Side-chain swaps in a nanobody against a lipoprotein carrier protein

The starting design is a 117-residue nanobody modelled against the outer-membrane lipoprotein carrier protein of Azotobacter vinelandii, which it meets mainly through its three binding loops, CDR1 to CDR3.

Starting design: EVQLVESGGGLVQPGRSLTLSCAASGSTISTYVMGWYRQAPGKQRELVAAILGGRTKYADSVKGRFTISRDNAKNSIYLQMNSLRPEDTALYYCARILEGLNPTAYWGQGTQVTVSS

Target: DERSIQRLTQLLDRAQTLTARFSQLSLDGSGTQLQETSGEMALKRPGLFRWHTDAPQEQLLVSNGKTVWLYDPDLEQVTVRSLDQRLTHTPALLLSGDLSKIGENFEITHKEAGGVVDFILKPKSKDTLFDNLRLSFRDGVVNDMQLIDGVGQRTNILFFGVKMNQSLDAAQFDFKVPEGTDVIQE

The two are predicted to dock like this:
Amino acid sequence: DERSIQRLTQLLDRAQTLTARFSQLSLDGSGTQLQETSGEMALKRPGLFRWHTDAPQEQLLVSNGKTVWLYDPDLEQVTVRSLDQRLTHTPALLLSGDLSKIGENFEITHKEAGGVVDFILKPKSKDTLFDNLRLSFRDGVVNDMQLIDGVGQRTNILFFGVKMNQSLDAAQFDFKVPEGTDVIQE
Amino acid sequence: EVQLVESGGGLVQPGRSLTLSCAASGSTISTYVMGWYRQAPGKQRELVAAILGGRTKYADSVKGRFTISRDNAKNSIYLQMNSLRPEDTALYYCARILEGLNPTAYWGQGTQVTVSS
Repeated sequence: DERSIQRLTQLLDRAQTLTARFSQLSLDGSGTQLQETSGEMALKRPGLFRWHTDAPQEQLLVSNGKTVWLYDPDLEQVTVRSLDQRLTHTPALLLSGDLSKIGENFEITHKEAGGVVDFILKPKSKDTLFDNLRLSFRDGVVNDMQLIDGVGQRTNILFFGVKMNQSLDAAQFDFKVPEGTDVIQE
Repeated sequence: EVQLVESGGGLVQPGRSLTLSCAASGSTISTYVMGWYRQAPGKQRELVAAILGGRTKYADSVKGRFTISRDNAKNSIYLQMNSLRPEDTALYYCARILEGLNPTAYWGQGTQVTVSS
């Protein structure tokens, strides 16, 4: 567990900024496809994160280092959360979050062979839907994730076009709530 | 336009039962994780129960006492709450959840459950 935390931290620390496109496929417990989406993501350590899912199920997650907004423009609704309490509720924030607390929130194991490092992260908190997360690196670059939730849904994410350590515009990590949007404080 | 309408809340004595209902319109619910959350004053909203198809998940504090169910033909979910305790007092929300790395919930307005002698 301690060795796995060290290895994961090492790999995540390689990218102070990161951008990528992603594809995401969600399946139910029997393997039936539920949703297929794609989009773009960007992060800047520590704690700055943007995850934009393309239409028709457009969604935008933004973290400015203190606050996380999860915005659905079609529903005109935004959920607002504190960043420091959200790693186990929003697994994507693992990619950008405070690495010093990762062992406090997860039980972590890994396997490594042939340039591939696979991590299994199980949340210690019981108040989240997801049960475990696999995070895979290939040649030191994040490649894919798999999330399994407590009702058997599997979500597979593939990253591509990954660019690390490029300068990023800070404005993309800010969010202004549009007029007419319902705000849900969690 | 999606709407989730909760009903069935009220004031009850400890040890009694309530059934909450959530009717969805504007979206079929069959391909979404549906859930009940609750929020007591001064606390964060917490998961109570979730359902996808025939699979369910419950918070430890309600396991064995609460049962979530789904009726796809009525586009509705239910929460049967037995053996209610004062600590179950909260505003209960129905949620349609698009799971993934960035879970998104569409929330109903909530229905109040108050357990008091």

CDR1 and CDR2 sit around target V151, while CDR3 reaches a hydrophobic patch around target W51. Numbering is sequential along each chain. All structures and binding outcomes here are computed, with none measured in the laboratory. Each step makes one swap in the template, the best nanobody so far.

Does R96W give better predicted affinity than the starting template has?

Result: No, poorer affinity. In CDR3, R96 only grazes target L75, yet with tryptophan the nanobody has no reliable modelled placement. That light contact does not explain the loss.

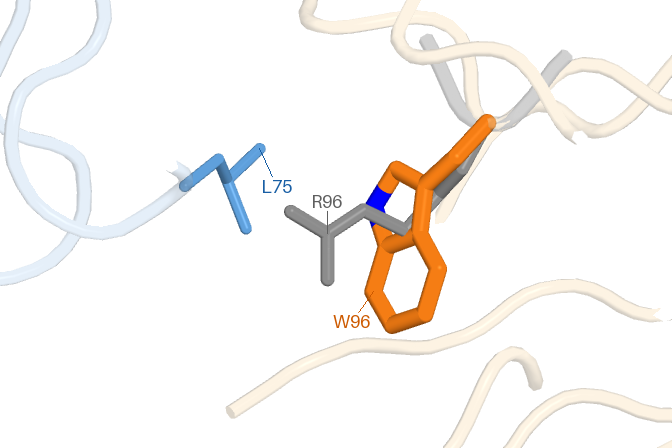
R96W near target L75, with the old side chain gray, the new one orange and target residues blue. The close-ups each come from a single predicted structure, whose polar contacts are dashed; the text follows the consensus of the predictions, so the two can differ.

Is E99S likely to make the nanobody stickier toward the target?

Result: Yes, it is predicted to be far stickier. In CDR3, E99 lies against target L129 and Q153, with its negative charge near target D149. Serine instead hydrogen-bonds to D149, probably replacing repulsion with attraction. E99S enters the template.

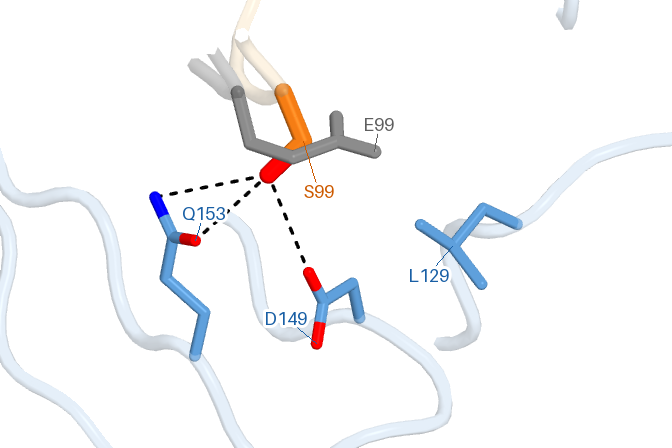
E99S with target L129, D149 and Q153.

Is the L101I variant predicted to be a stronger binder than the template, or a weaker one?

Result: A weaker one. CDR3's L101 nestles among target W51, A92, M145, L147 and I157, with a backbone hydrogen bond to A92. Isoleucine loses A92 and L147, and its backbone bonds to target Q24 instead. Branching nearer the backbone seems to suit this patch less well.

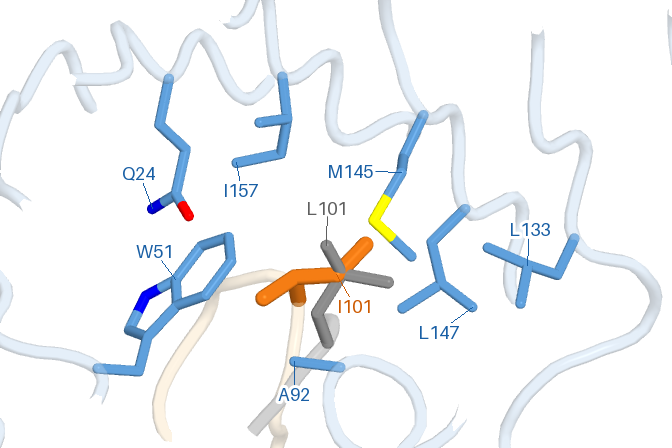
L101I with target Q24, W51, A92, M145, L147 and I157.

How does K57Y change predicted affinity?

Result: It lowers it greatly. CDR2's K57 forms a salt bridge with target D131, hydrogen-bonds to the backbone of target T128 and touches target G150. Tyrosine yields no dependable binding arrangement, perhaps because its rigid ring fits poorly here.

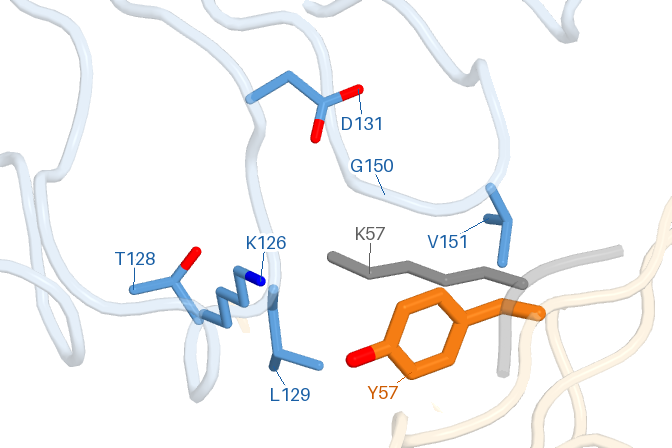
K57Y with target T128, D131 and G150.

How does the Y106H variant stack up against the template on predicted binding?

Result: Roughly level. Either ring at this CDR3 position rests on target L75, which may be why little changes overall. The template keeps tyrosine.

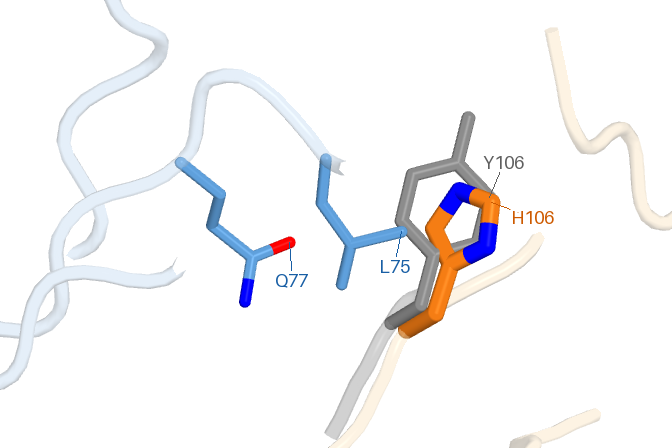
Y106H with target L75 and Q77.

Does L52Y give better predicted affinity than the template has?

Result: No, far poorer affinity. CDR2's L52 fits among target D28, L34, V151 and Q153. With tyrosine, no trustworthy placement emerges, suggesting that this space cannot take a large ring.

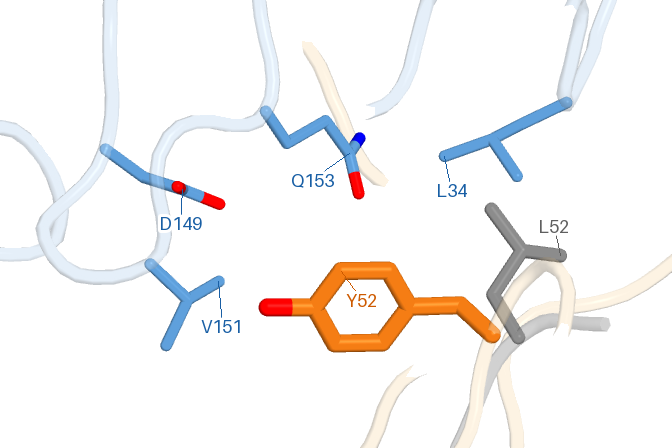
L52Y with target L34, V151 and Q153, the old binder laid onto the new pose.

Is K57L likely to make the nanobody stickier?

Result: No, predicted binding is about unchanged. Leucine gives up lysine's bonds to target T128 and D131 but lies against target L129 and G150. Hydrophobic contact may compensate, so lost charge alone is unlikely to explain K57Y. Lysine stays.

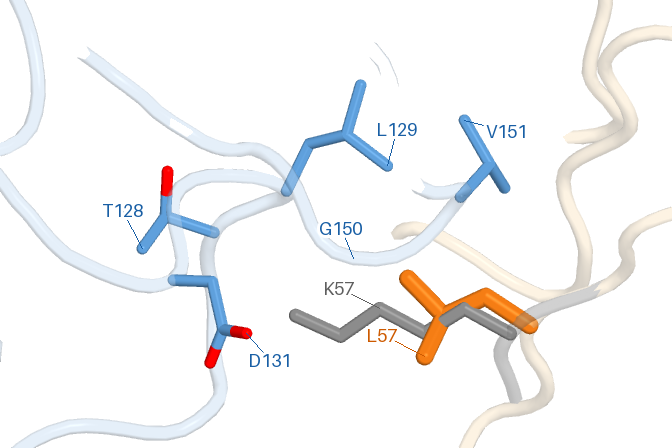
K57L with target T128, L129, D131 and G150.

Which better describes the P103Y variant in the model, a stronger binder or a weaker one?

Result: Neither; it is predicted to bind equivalently. CDR3's P103 touches target P91, and its backbone bonds to target R81. Tyrosine loses that bond but reaches target L129, F130 and L147, while binder R55 and K57 lose polar contacts. These changes may cancel, and proline stays.

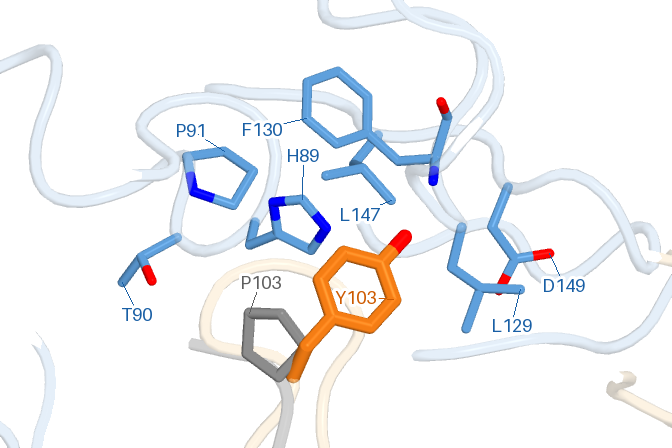
P103Y with target P91, L129, F130 and L147.

How does V33I change predicted affinity?

Result: It raises it. CDR1's V33 touches target V151, while isoleucine, one carbon larger, also reaches target L129 and Q153. Fuller packing probably explains the gain. V33I joins E99S in the template.

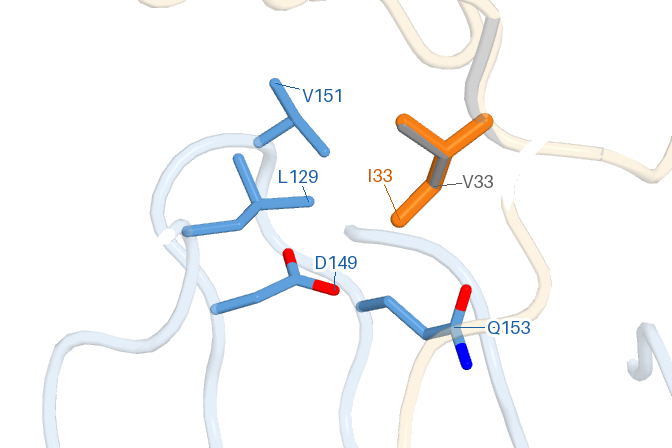
V33I with target L129, V151 and Q153.

How does the T104I variant compare with the template on predicted binding?

Result: Behind it. CDR3's T104 rests on target L70, and isoleucine adds target Q59. However, binder Y32 loses its hydrogen bond to target Q57. A small polar side chain may fit better, though the contacts leave the cause uncertain.

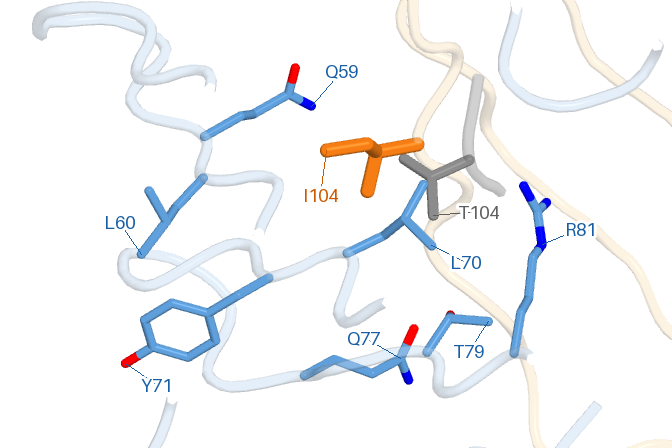
T104I with target Q59 and L70.

Does L98K give better predicted affinity than the template has?

Result: Yes, slightly better. CDR3's L98 only brushes target Q57 and Q59. Lysine lies along Q57, hydrogen-bonds to the backbone of target E58 and forms salt bridges with target D72 and D74. Positive charge appears to suit this acidic patch, though binder K57 loses its own salt bridge. L98K is carried forward.

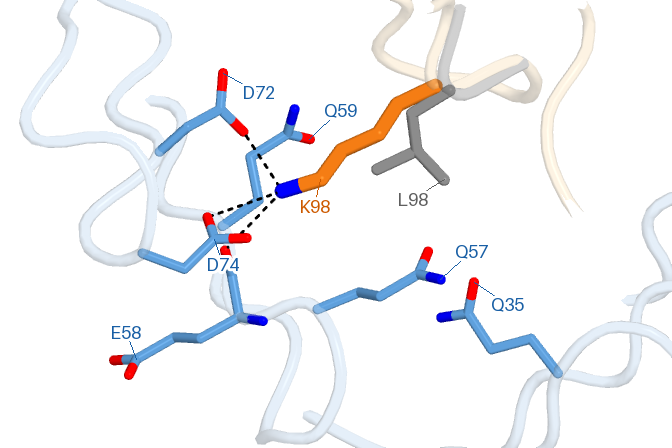
L98K with target Q57, E58, D72 and D74.

Is N102Y likely to make the nanobody stickier?

Result: No, it is predicted to be less sticky. CDR3's N102 touches target L61, and its backbone bonds to target Q59. Tyrosine adds target W51 and T53, but the backbone bond disappears, as does binder K98's salt bridge to target D74. The ring may unsettle the loop.

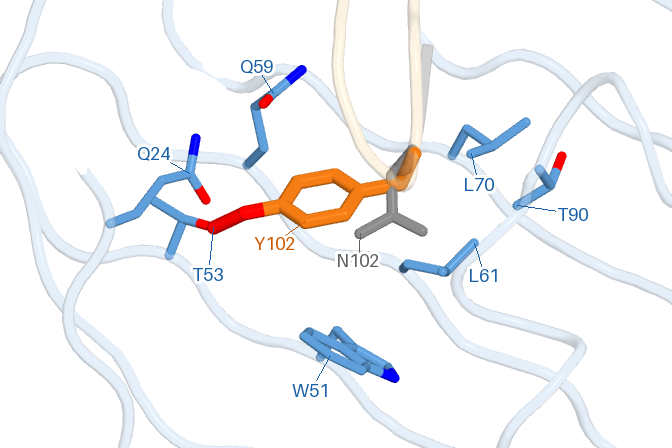
N102Y with target W51, T53, Q59 and L61.

Is the R55Q variant expected to bind more strongly than the template, or more weakly?

Result: Neither; predicted binding is equivalent. CDR2's R55 touches target G29 and V151 and hydrogen-bonds to the G29 backbone. Glutamine merely touches G29, suggesting that the other contacts add little. Arginine stays.

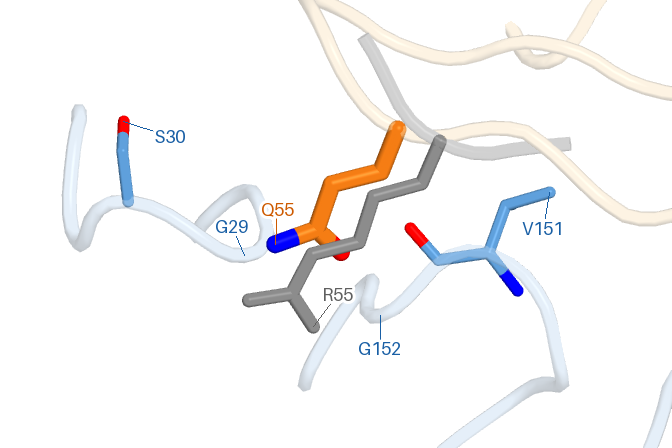
R55Q with target G29 and V151.

How does I33A change predicted affinity?

Result: It lowers it greatly. Binder I33 presses against target L129 and V151, whereas alanine scarcely reaches target V151 and Q153, and the nanobody shifts position. The order of alanine, valine and isoleucine suggests that filling this space matters.

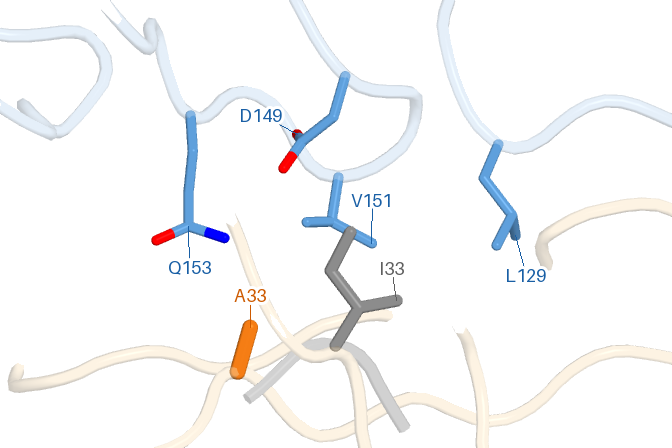
I33A with target L129, V151 and Q153.

How does the S99Y variant stack up against the template on predicted binding?

Result: Far behind it. Tyrosine loses serine's hydrogen bond to target D149 and instead meets target L34, Q35 and Q153. Since glutamate also fares poorly here, the site seems to prefer a small, uncharged hydrogen-bond donor.

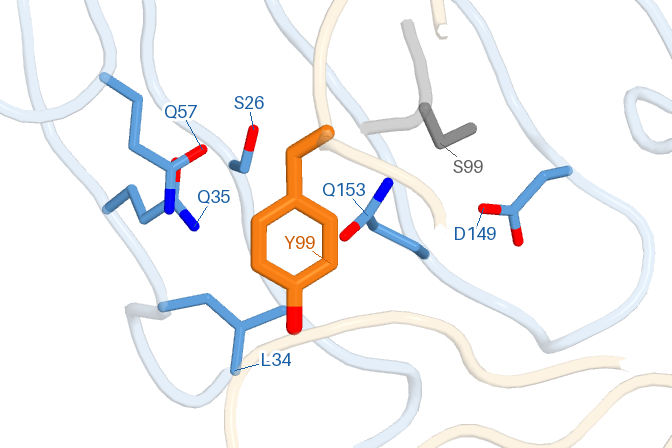
S99Y with target L34, Q35, D149 and Q153.

The best design overall is V33I+L98K+E99S. It is predicted to bind far better than the start, and its modelled interface is moderately confident.

Final design: EVQLVESGGGLVQPGRSLTLSCAASGSTISTYIMGWYRQAPGKQRELVAAILGGRTKYADSVKGRFTISRDNAKNSIYLQMNSLRPEDTALYYCARIKSGLNPTAYWGQGTQVTVSS

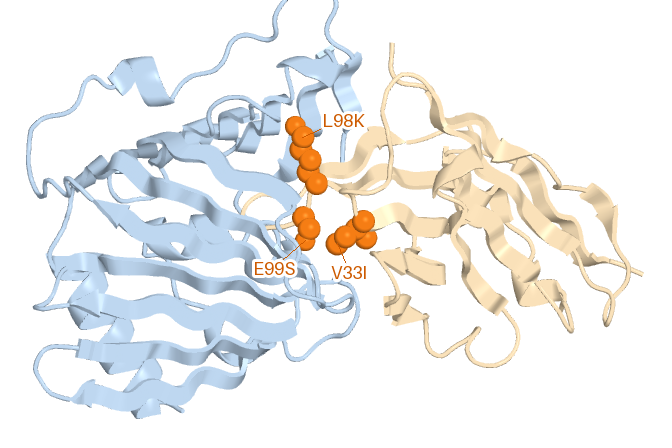
The final complex, with the target pale blue, the binder pale orange and side chains that differ from the start as orange spheres.

For this target, the predictions favor a binder anchored by well-fitted aliphatic side chains: L101 in the patch around target W51, and I33 and L52 beside target V151. They also favor a small hydrogen-bond donor at binder position 99, facing target D149, and more modestly a positive charge at 98, facing target D72 and D74. Binder positions 55, 57, 103 and 106 each tolerate at least one alternative.

On the binder, the predictions argue against negative charge at 99, shrinking 33, isoleucine at 101 or 104, and large aromatic side chains at 52, 57, 96, 99 or 102.